The target is a BrnT family toxin from Pseudomonadota, or possibly one domain of it. The binder is an 84-residue minibinder.

Target sequence: MEFEWDENKRLKTLRERKIDFVDMIDLWDDPRRQEVRDLRNNYGEPRFQTIGQSKFNIYFVVYTERVYEDGAEVIRIISARRANKKEREMYENRTFSARIVS

Starting binder sequence: DNDARMERVAERLESDPAYLEYWRRRDDRLAARGGRPFAGFDENERPDGRYLQPIPDPETGTVRVVPISREMAERLRRLLRRLQ

Predicted structure:
């Protein structure tokens, strides 16, 4: 599995939130990671919201999935932030995927 | 194959000074912000024994992160030190 991102967005997120996109890859190793499709943006690539753990913190990450001409299946990280209290509760209760984002 | 892809990246680092500078400038900007310089200075090994290697693309501003072997990660580190 491969990942990608816009490097300027990575640098901005690192500067402003102290979150490095490279650490967000850990979410895909979290067996409790939950996701929901973002229905608001159906005109191009599908977007997803995901919540999961990196080290000792819970993060909220927006991503898309891409398949390139060479057959590579790539997760494109769009944004990352710490989960808020309500989102952390959904993570613990396993209810994040039941949300409707429209 | 990701190791084969990394061979082509290594060749570009040796033959294209602008790409080498782009790579190093990116690493410097990350380090200045407390980001990890990825080229094998810390424990980025995944549970499957692979290392996650960022590959910057100056034409698109995108970074692709690919799992590579420990051997290839160590070779890339040695190459980047040699080209300083």
């Amino acid at each position: 599995m491969e990942f990608e991102w816009d490097e300027n967005k990575r640098l901005k997120t690192l500067r402003e939130r102290k979150i490095d996109f490279v650490d967000m890859i850990d979410l895909w190793d979290d067996p409790r990671r939950q996701e929901v499709r973002d229905l608001r943006n159906n005109y191009g690539e599908p977007r997803f919201q995901t919540i999961g753990q990196s080290k000792f913190n819970i993060y909220f990450v927006v991503y898309t999935e891409r398949v390139y001409e060479d057959g590579a299946e790539v997760i494109r990280i769009i944004s990352a932030r710490r989960a808020n209290k309500k989102e952390r509760e959904m993570y613990e209760n396993r209810t994040f995927s039941a949300r409707i984002v429209s | 194959d990701n190791d084969a892809r990394m061979e082509r990246v290594a060749e570009r680092l040796e033959s294209d000074p602008a790409y080498l500078e782009y790579w190093r400038r990116r690493d410097d900007r990350l380090a200045a912000r407390g980001g990890r310089p990825f080229a094998g200075f810390d424990e980025n090994e995944r549970p499957d024994g692979r290392y996650l290697q960022p590959i910057p693309d100056p034409e698109t501003g995108t970074v692709r992160v690919v799992p590579i072997s420990r051997e290839m990660a160590e070779r890339l580190r040695r190459l980047l030190r040699r080209l300083q």

The target site comprises a strand running from Glu2 to Asp6, a helix bearing Glu7, Arg10, Leu11, Leu14 and Arg15, and a nearby surface that includes Val22, Asp23, Ile25 and Asp29. The binder's second strand pairs with the target strand, while its second helix and the following loop cover the helical part. All structures and outcomes here are computed, not measured. Substitutions always refer to the binder, and each variant is compared with the template, the best design up to that point.

The first variant carries R33E. Arg33, in the binder's second helix, lies against target Leu11, Leu14 and Arg15, close to the positive charge of Arg15. The substitution is predicted to stabilize the complex, and the variant becomes the template. Glu33 still touches Leu14 and forms a salt bridge with Arg15, so the gain probably comes from turning repulsion into attraction.

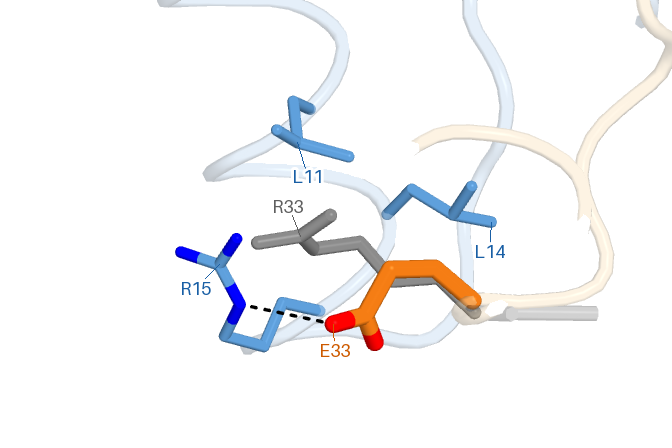
R33E beside target Leu11, Leu14 and Arg15, with the old side chain gray, the new one orange and target residues blue, as in all close-ups. In every panel, a dashed line is a polar contact in that particular model; the discussion ignores those that don't recur across predictions.

R26M alters an arginine in the same helix that rests on target Glu7 and hydrogen bonds to its backbone. Predicted affinity is essentially unchanged, and the template stays. Met26 keeps the packing without the hydrogen bond, which suggests that this bond is dispensable.

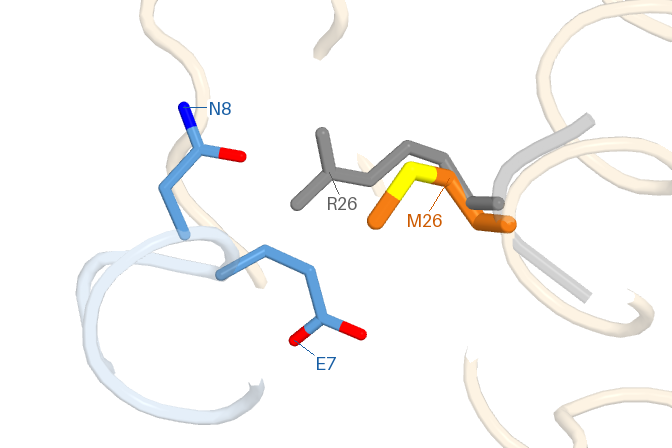
R26M with target Glu7 and Asn8.

R26L revisits that position together with V63I. Binder Val63, in the second strand, pairs through its backbone with target Trp5 and packs against Trp5 and Glu7. The variant underperforms in silico and is dropped. Ile63 retains these contacts, but Leu26 lacks the hydrogen bond to Glu7, and the binder's Glu33 loses its salt bridge. Neither substitution can be singled out as the cause.

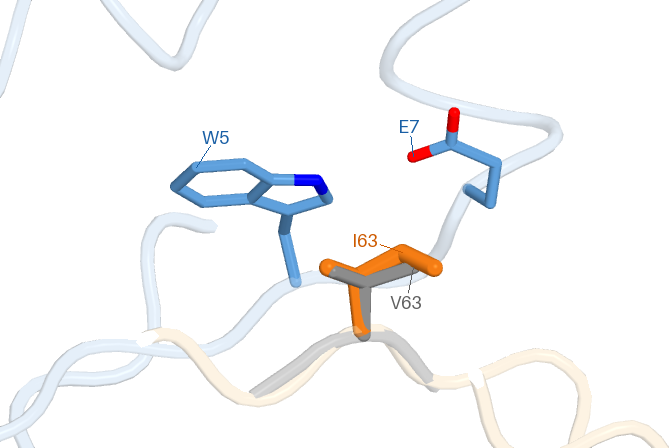
V63I with target Trp5 and Glu7.

G35Y and V63W introduce aromatic rings at a loop glycine that grazes target Leu14 and Asp20, and at the valine beside target Trp5. The result is a large predicted loss. No reliable bound arrangement emerges, so there are no contacts to interpret, although either ring may be too bulky for its site.

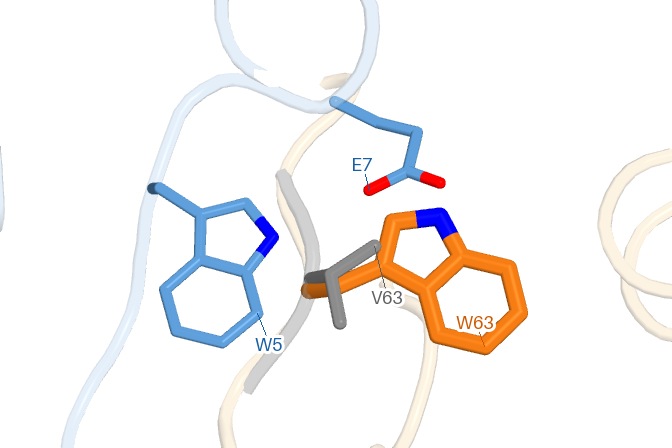
V63W with target Trp5 and Glu7.

F38E and T60I change two loop residues: Phe38 lies against target Glu7 in the template, and Thr60 only brushes target Asp6. Predicted affinity falls. Neither new side chain holds a steady contact with the target. Exchanging a ring for a negative charge near Glu7 is a plausible cause, but T60I may contribute.

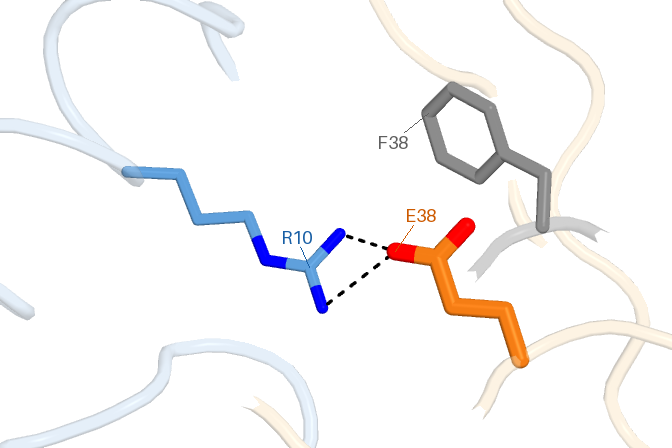
F38E with target Arg10, the old binder superimposed on the new pose.

The next variant combines R26M with F38Y, replacing two residues that both contact target Glu7. It outperforms the template in silico, and both substitutions are carried forward. Tyr38 keeps the ring packing and adds a hydrogen bond to Glu7, while Met26 touches Glu7 and Leu11. Since R26M alone is neutral, the tyrosine is the likelier source of the gain, which comes even though binder Glu33 loses its salt bridge.

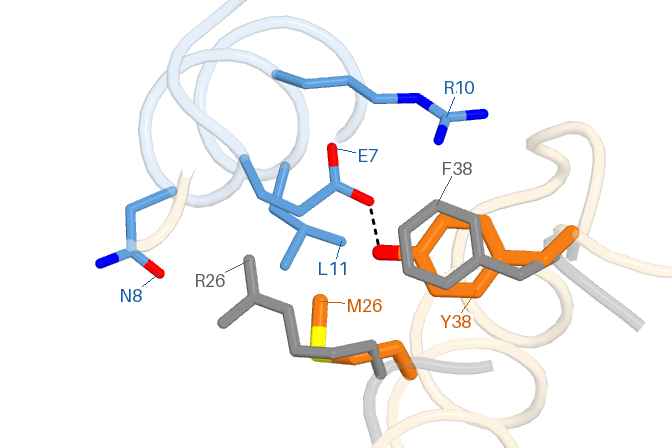
R26M and F38Y with target Glu7, Asn8, Arg10 and Leu11.

R5N removes an arginine in the binder's first helix that forms salt bridges with target Glu2 and Asp70. The variant performs about equally in silico and is not adopted. Asn5 makes no lasting target contact, so these bridges appear to add little, perhaps because water competes for the charges.

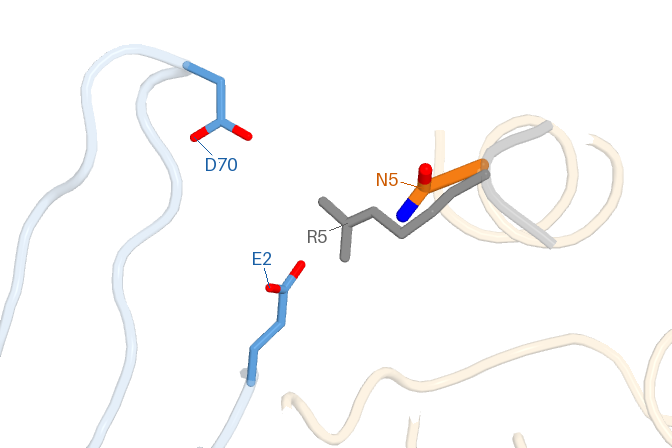
R5N with target Glu2 and Asp70.

E33D shortens the acid lying on target Leu14 and Arg15, while Y38R replaces the tyrosine bonded to target Glu7. Together they are predicted to destabilize the complex. Asp33 forms a salt bridge with Arg15, but Arg38 fails to engage the target, despite a charge complementary to Glu7. Loss of the ring and its hydrogen bond is the more likely explanation.

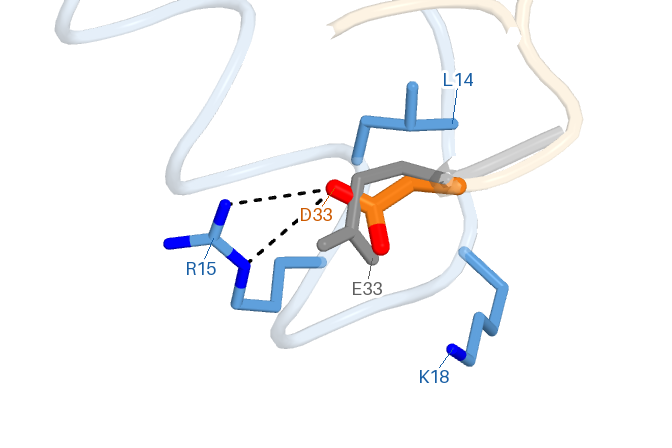
E33D with target Leu14, Arg15 and Lys18.

R29E reverses the charge of a second-helix residue that packs against target Leu11. There is no clear predicted gain or loss, and the template is retained. Glu29 hardly reaches Leu11, while binder Glu33 regains its bridge to Arg15. These changes may offset each other, or both may be minor.

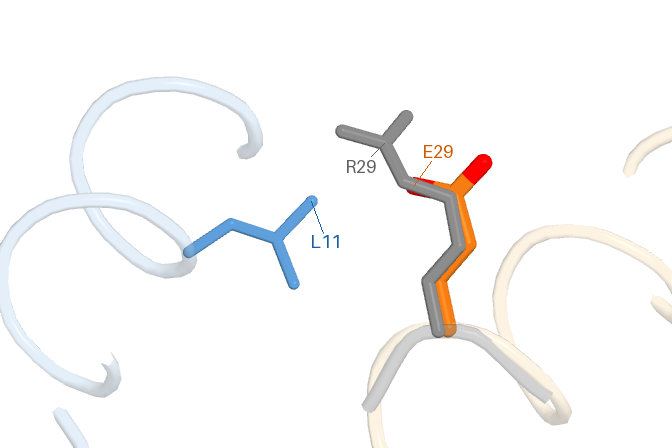
R29E with target Leu11.

E33W and G35V put hydrophobic side chains in place of the glutamate on target Leu14 and Arg15 and the glycine at the edge of Leu14 and Asp20. Predicted affinity drops. Trp33 contacts Leu11 instead, and Val35 packs on Leu14. Binder Arg36 loses its backbone hydrogen bonds to target Arg10 and Asp20, and binder Leu30 leaves Arg10, suggesting that the added bulk displaces the helix end and loop.

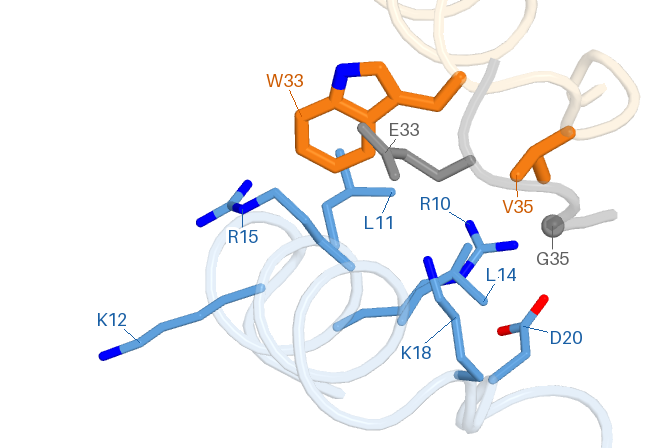
E33W and G35V with target Arg10, Leu11, Leu14, Arg15 and neighboring residues.

R46Q and T62I alter a loop arginine paired with target Asp29 and a strand threonine resting on target Glu4. Predicted affinity holds level, and neither is kept. Gln46 gives up the salt bridge, whereas Ile62 spreads across Glu4, Trp5 and Asp6. The extra packing may compensate, but the two effects cannot be separated.

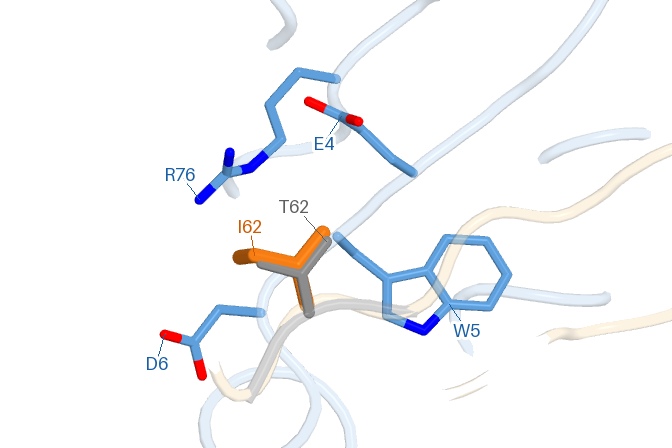
T62I with target Glu4, Trp5, Asp6 and Arg76.

N2Y enlarges a first-helix residue that makes only glancing contact with target Glu2. The effect is neutral in silico, so the template stands. Tyr2 and binder Arg64 both now pack against Glu2, but covering this charged residue appears to bring little benefit.

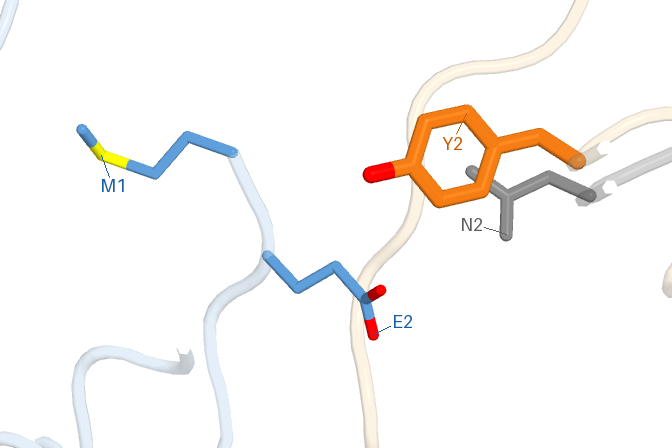
N2Y with target Met1 and Glu2.

G35I replaces the glycine near target Leu14 and Asp20, and R50Y changes a first-strand residue with no consistent target contact. The pair gives a predicted loss. Ile35 reaches Leu14, but binder Met26, Leu30 and Glu33 lose their packing on target Glu7, Arg10 and Leu14, respectively. A side chain at position 35 may push the helix away, although Tyr50, which remains off the interface, could act through the binder's fold.

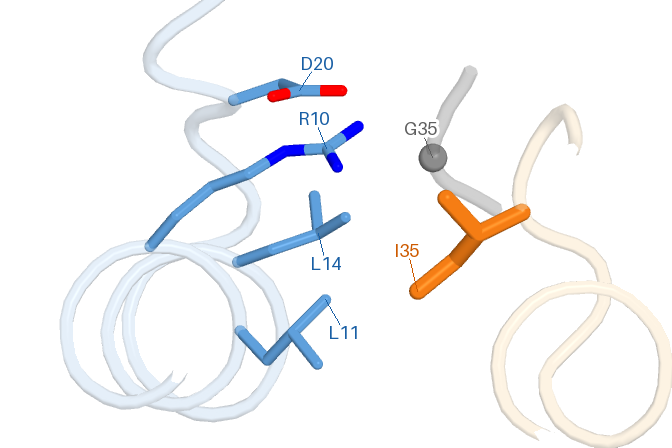
G35I with target Arg10, Leu11, Leu14 and Asp20.

L30M and R64A affect separate parts of the interface. Binder Leu30 sits on target Arg10 and Leu11, while binder Arg64 forms salt bridges with target Glu2 and Glu4 and lies against Tyr68 and Val74. The variant underperforms in silico. Met30 preserves the leucine's contacts and adds Glu7, but Ala64 only skims the target strand. Losing the arginine's charge pairing and packing is the probable cost, though it is not tested alone.

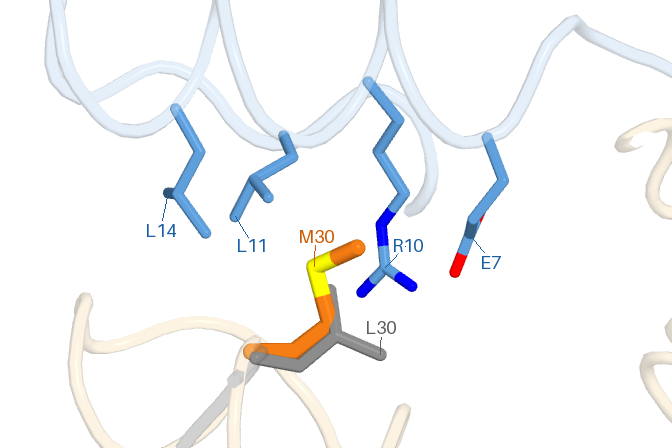
L30M with target Glu7, Arg10, Leu11 and Leu14.

E33D is next paired with V63M, changing the glutamate on target Leu14 and Arg15 and the valine on target Trp5 and Glu7. Predicted affinity rises, and this variant becomes the template. Asp33 restores the salt bridge to Arg15. Met63 keeps the valine's backbone pairing and packing partners, although binder Val65 no longer packs on target Phe3. The shorter acid and the flexible methionine may each fit better, but neither is isolated.

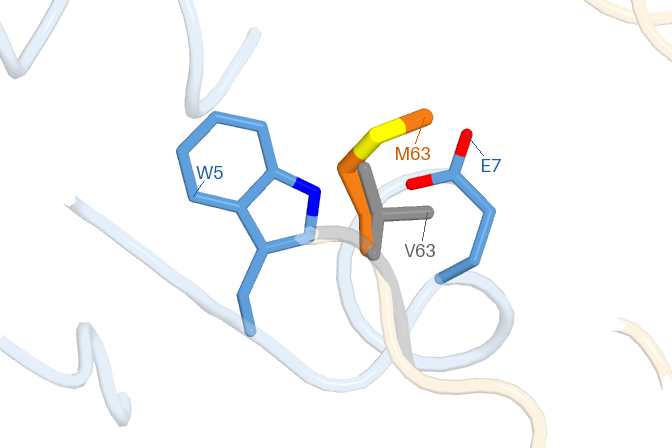
V63M with target Trp5 and Glu7.

D33N neutralizes the acid paired with target Arg15. The accompanying R36K changes a loop arginine that makes backbone hydrogen bonds to target Arg10 and Asp20, packs on Val22 and forms a salt bridge with Asp23. The variant is predicted to destabilize the complex strongly and is discarded. Asn33 loses Arg15 altogether. Lys36 keeps the hydrogen bonds and the bridge, but leaves Val22 and sits near the like charge of target Lys55. Either substitution, or both, could account for the loss.

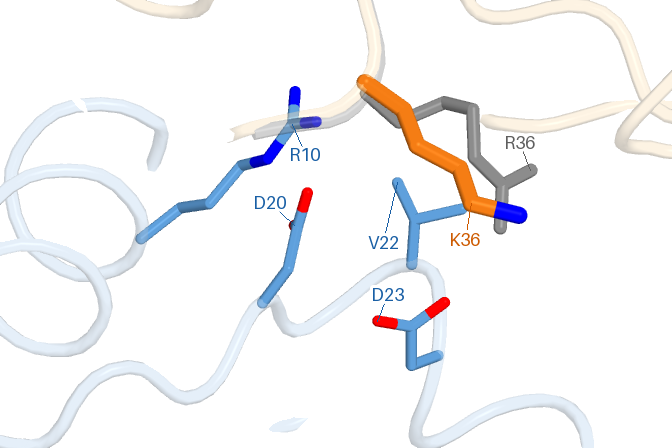
R36K with target Arg10, Asp20, Val22 and Asp23.

The best design overall carries R26M, R33D, F38Y and V63M. It far outperforms the starting binder in silico, and its interface is predicted with confidence.

Final binder sequence: DNDARMERVAERLESDPAYLEYWRRMDDRLAADGGRPYAGFDENERPDGRYLQPIPDPETGTMRVVPISREMAERLRRLLRRLQ

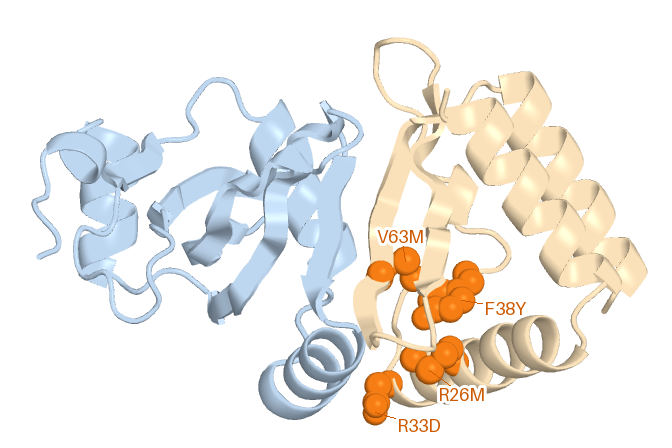
The final complex, with the target pale blue, the binder pale orange and side chains that differ from the start as orange spheres.

The predictions favor a binder that pairs with the target strand while covering the adjacent helix. Binder Gly61, Met63 and Val65 make backbone hydrogen bonds with target Glu7, Trp5 and Phe3, respectively, and Arg64 supplies a long, positive side chain for Glu2 and Glu4. Position 63 accommodates valine or methionine against Trp5, whereas the isoleucine and tryptophan variants lose predicted affinity alongside other substitutions.

On the helical side, the favored binder has an acid at position 33 facing target Arg15 and a tyrosine at position 38 that packs against and hydrogen bonds to target Glu7. Binder Met26 and Leu30 cover target Leu11, and binder Arg36 spans target Val22 and Asp23. Binder positions 2, 5 and 29 appear tolerant. The predictions argue against a positive charge at position 33 and, with less certainty because the substitutions come in pairs, against a neutral residue there, a charged residue at 38, or replacing Gly35, Arg36 or Arg64.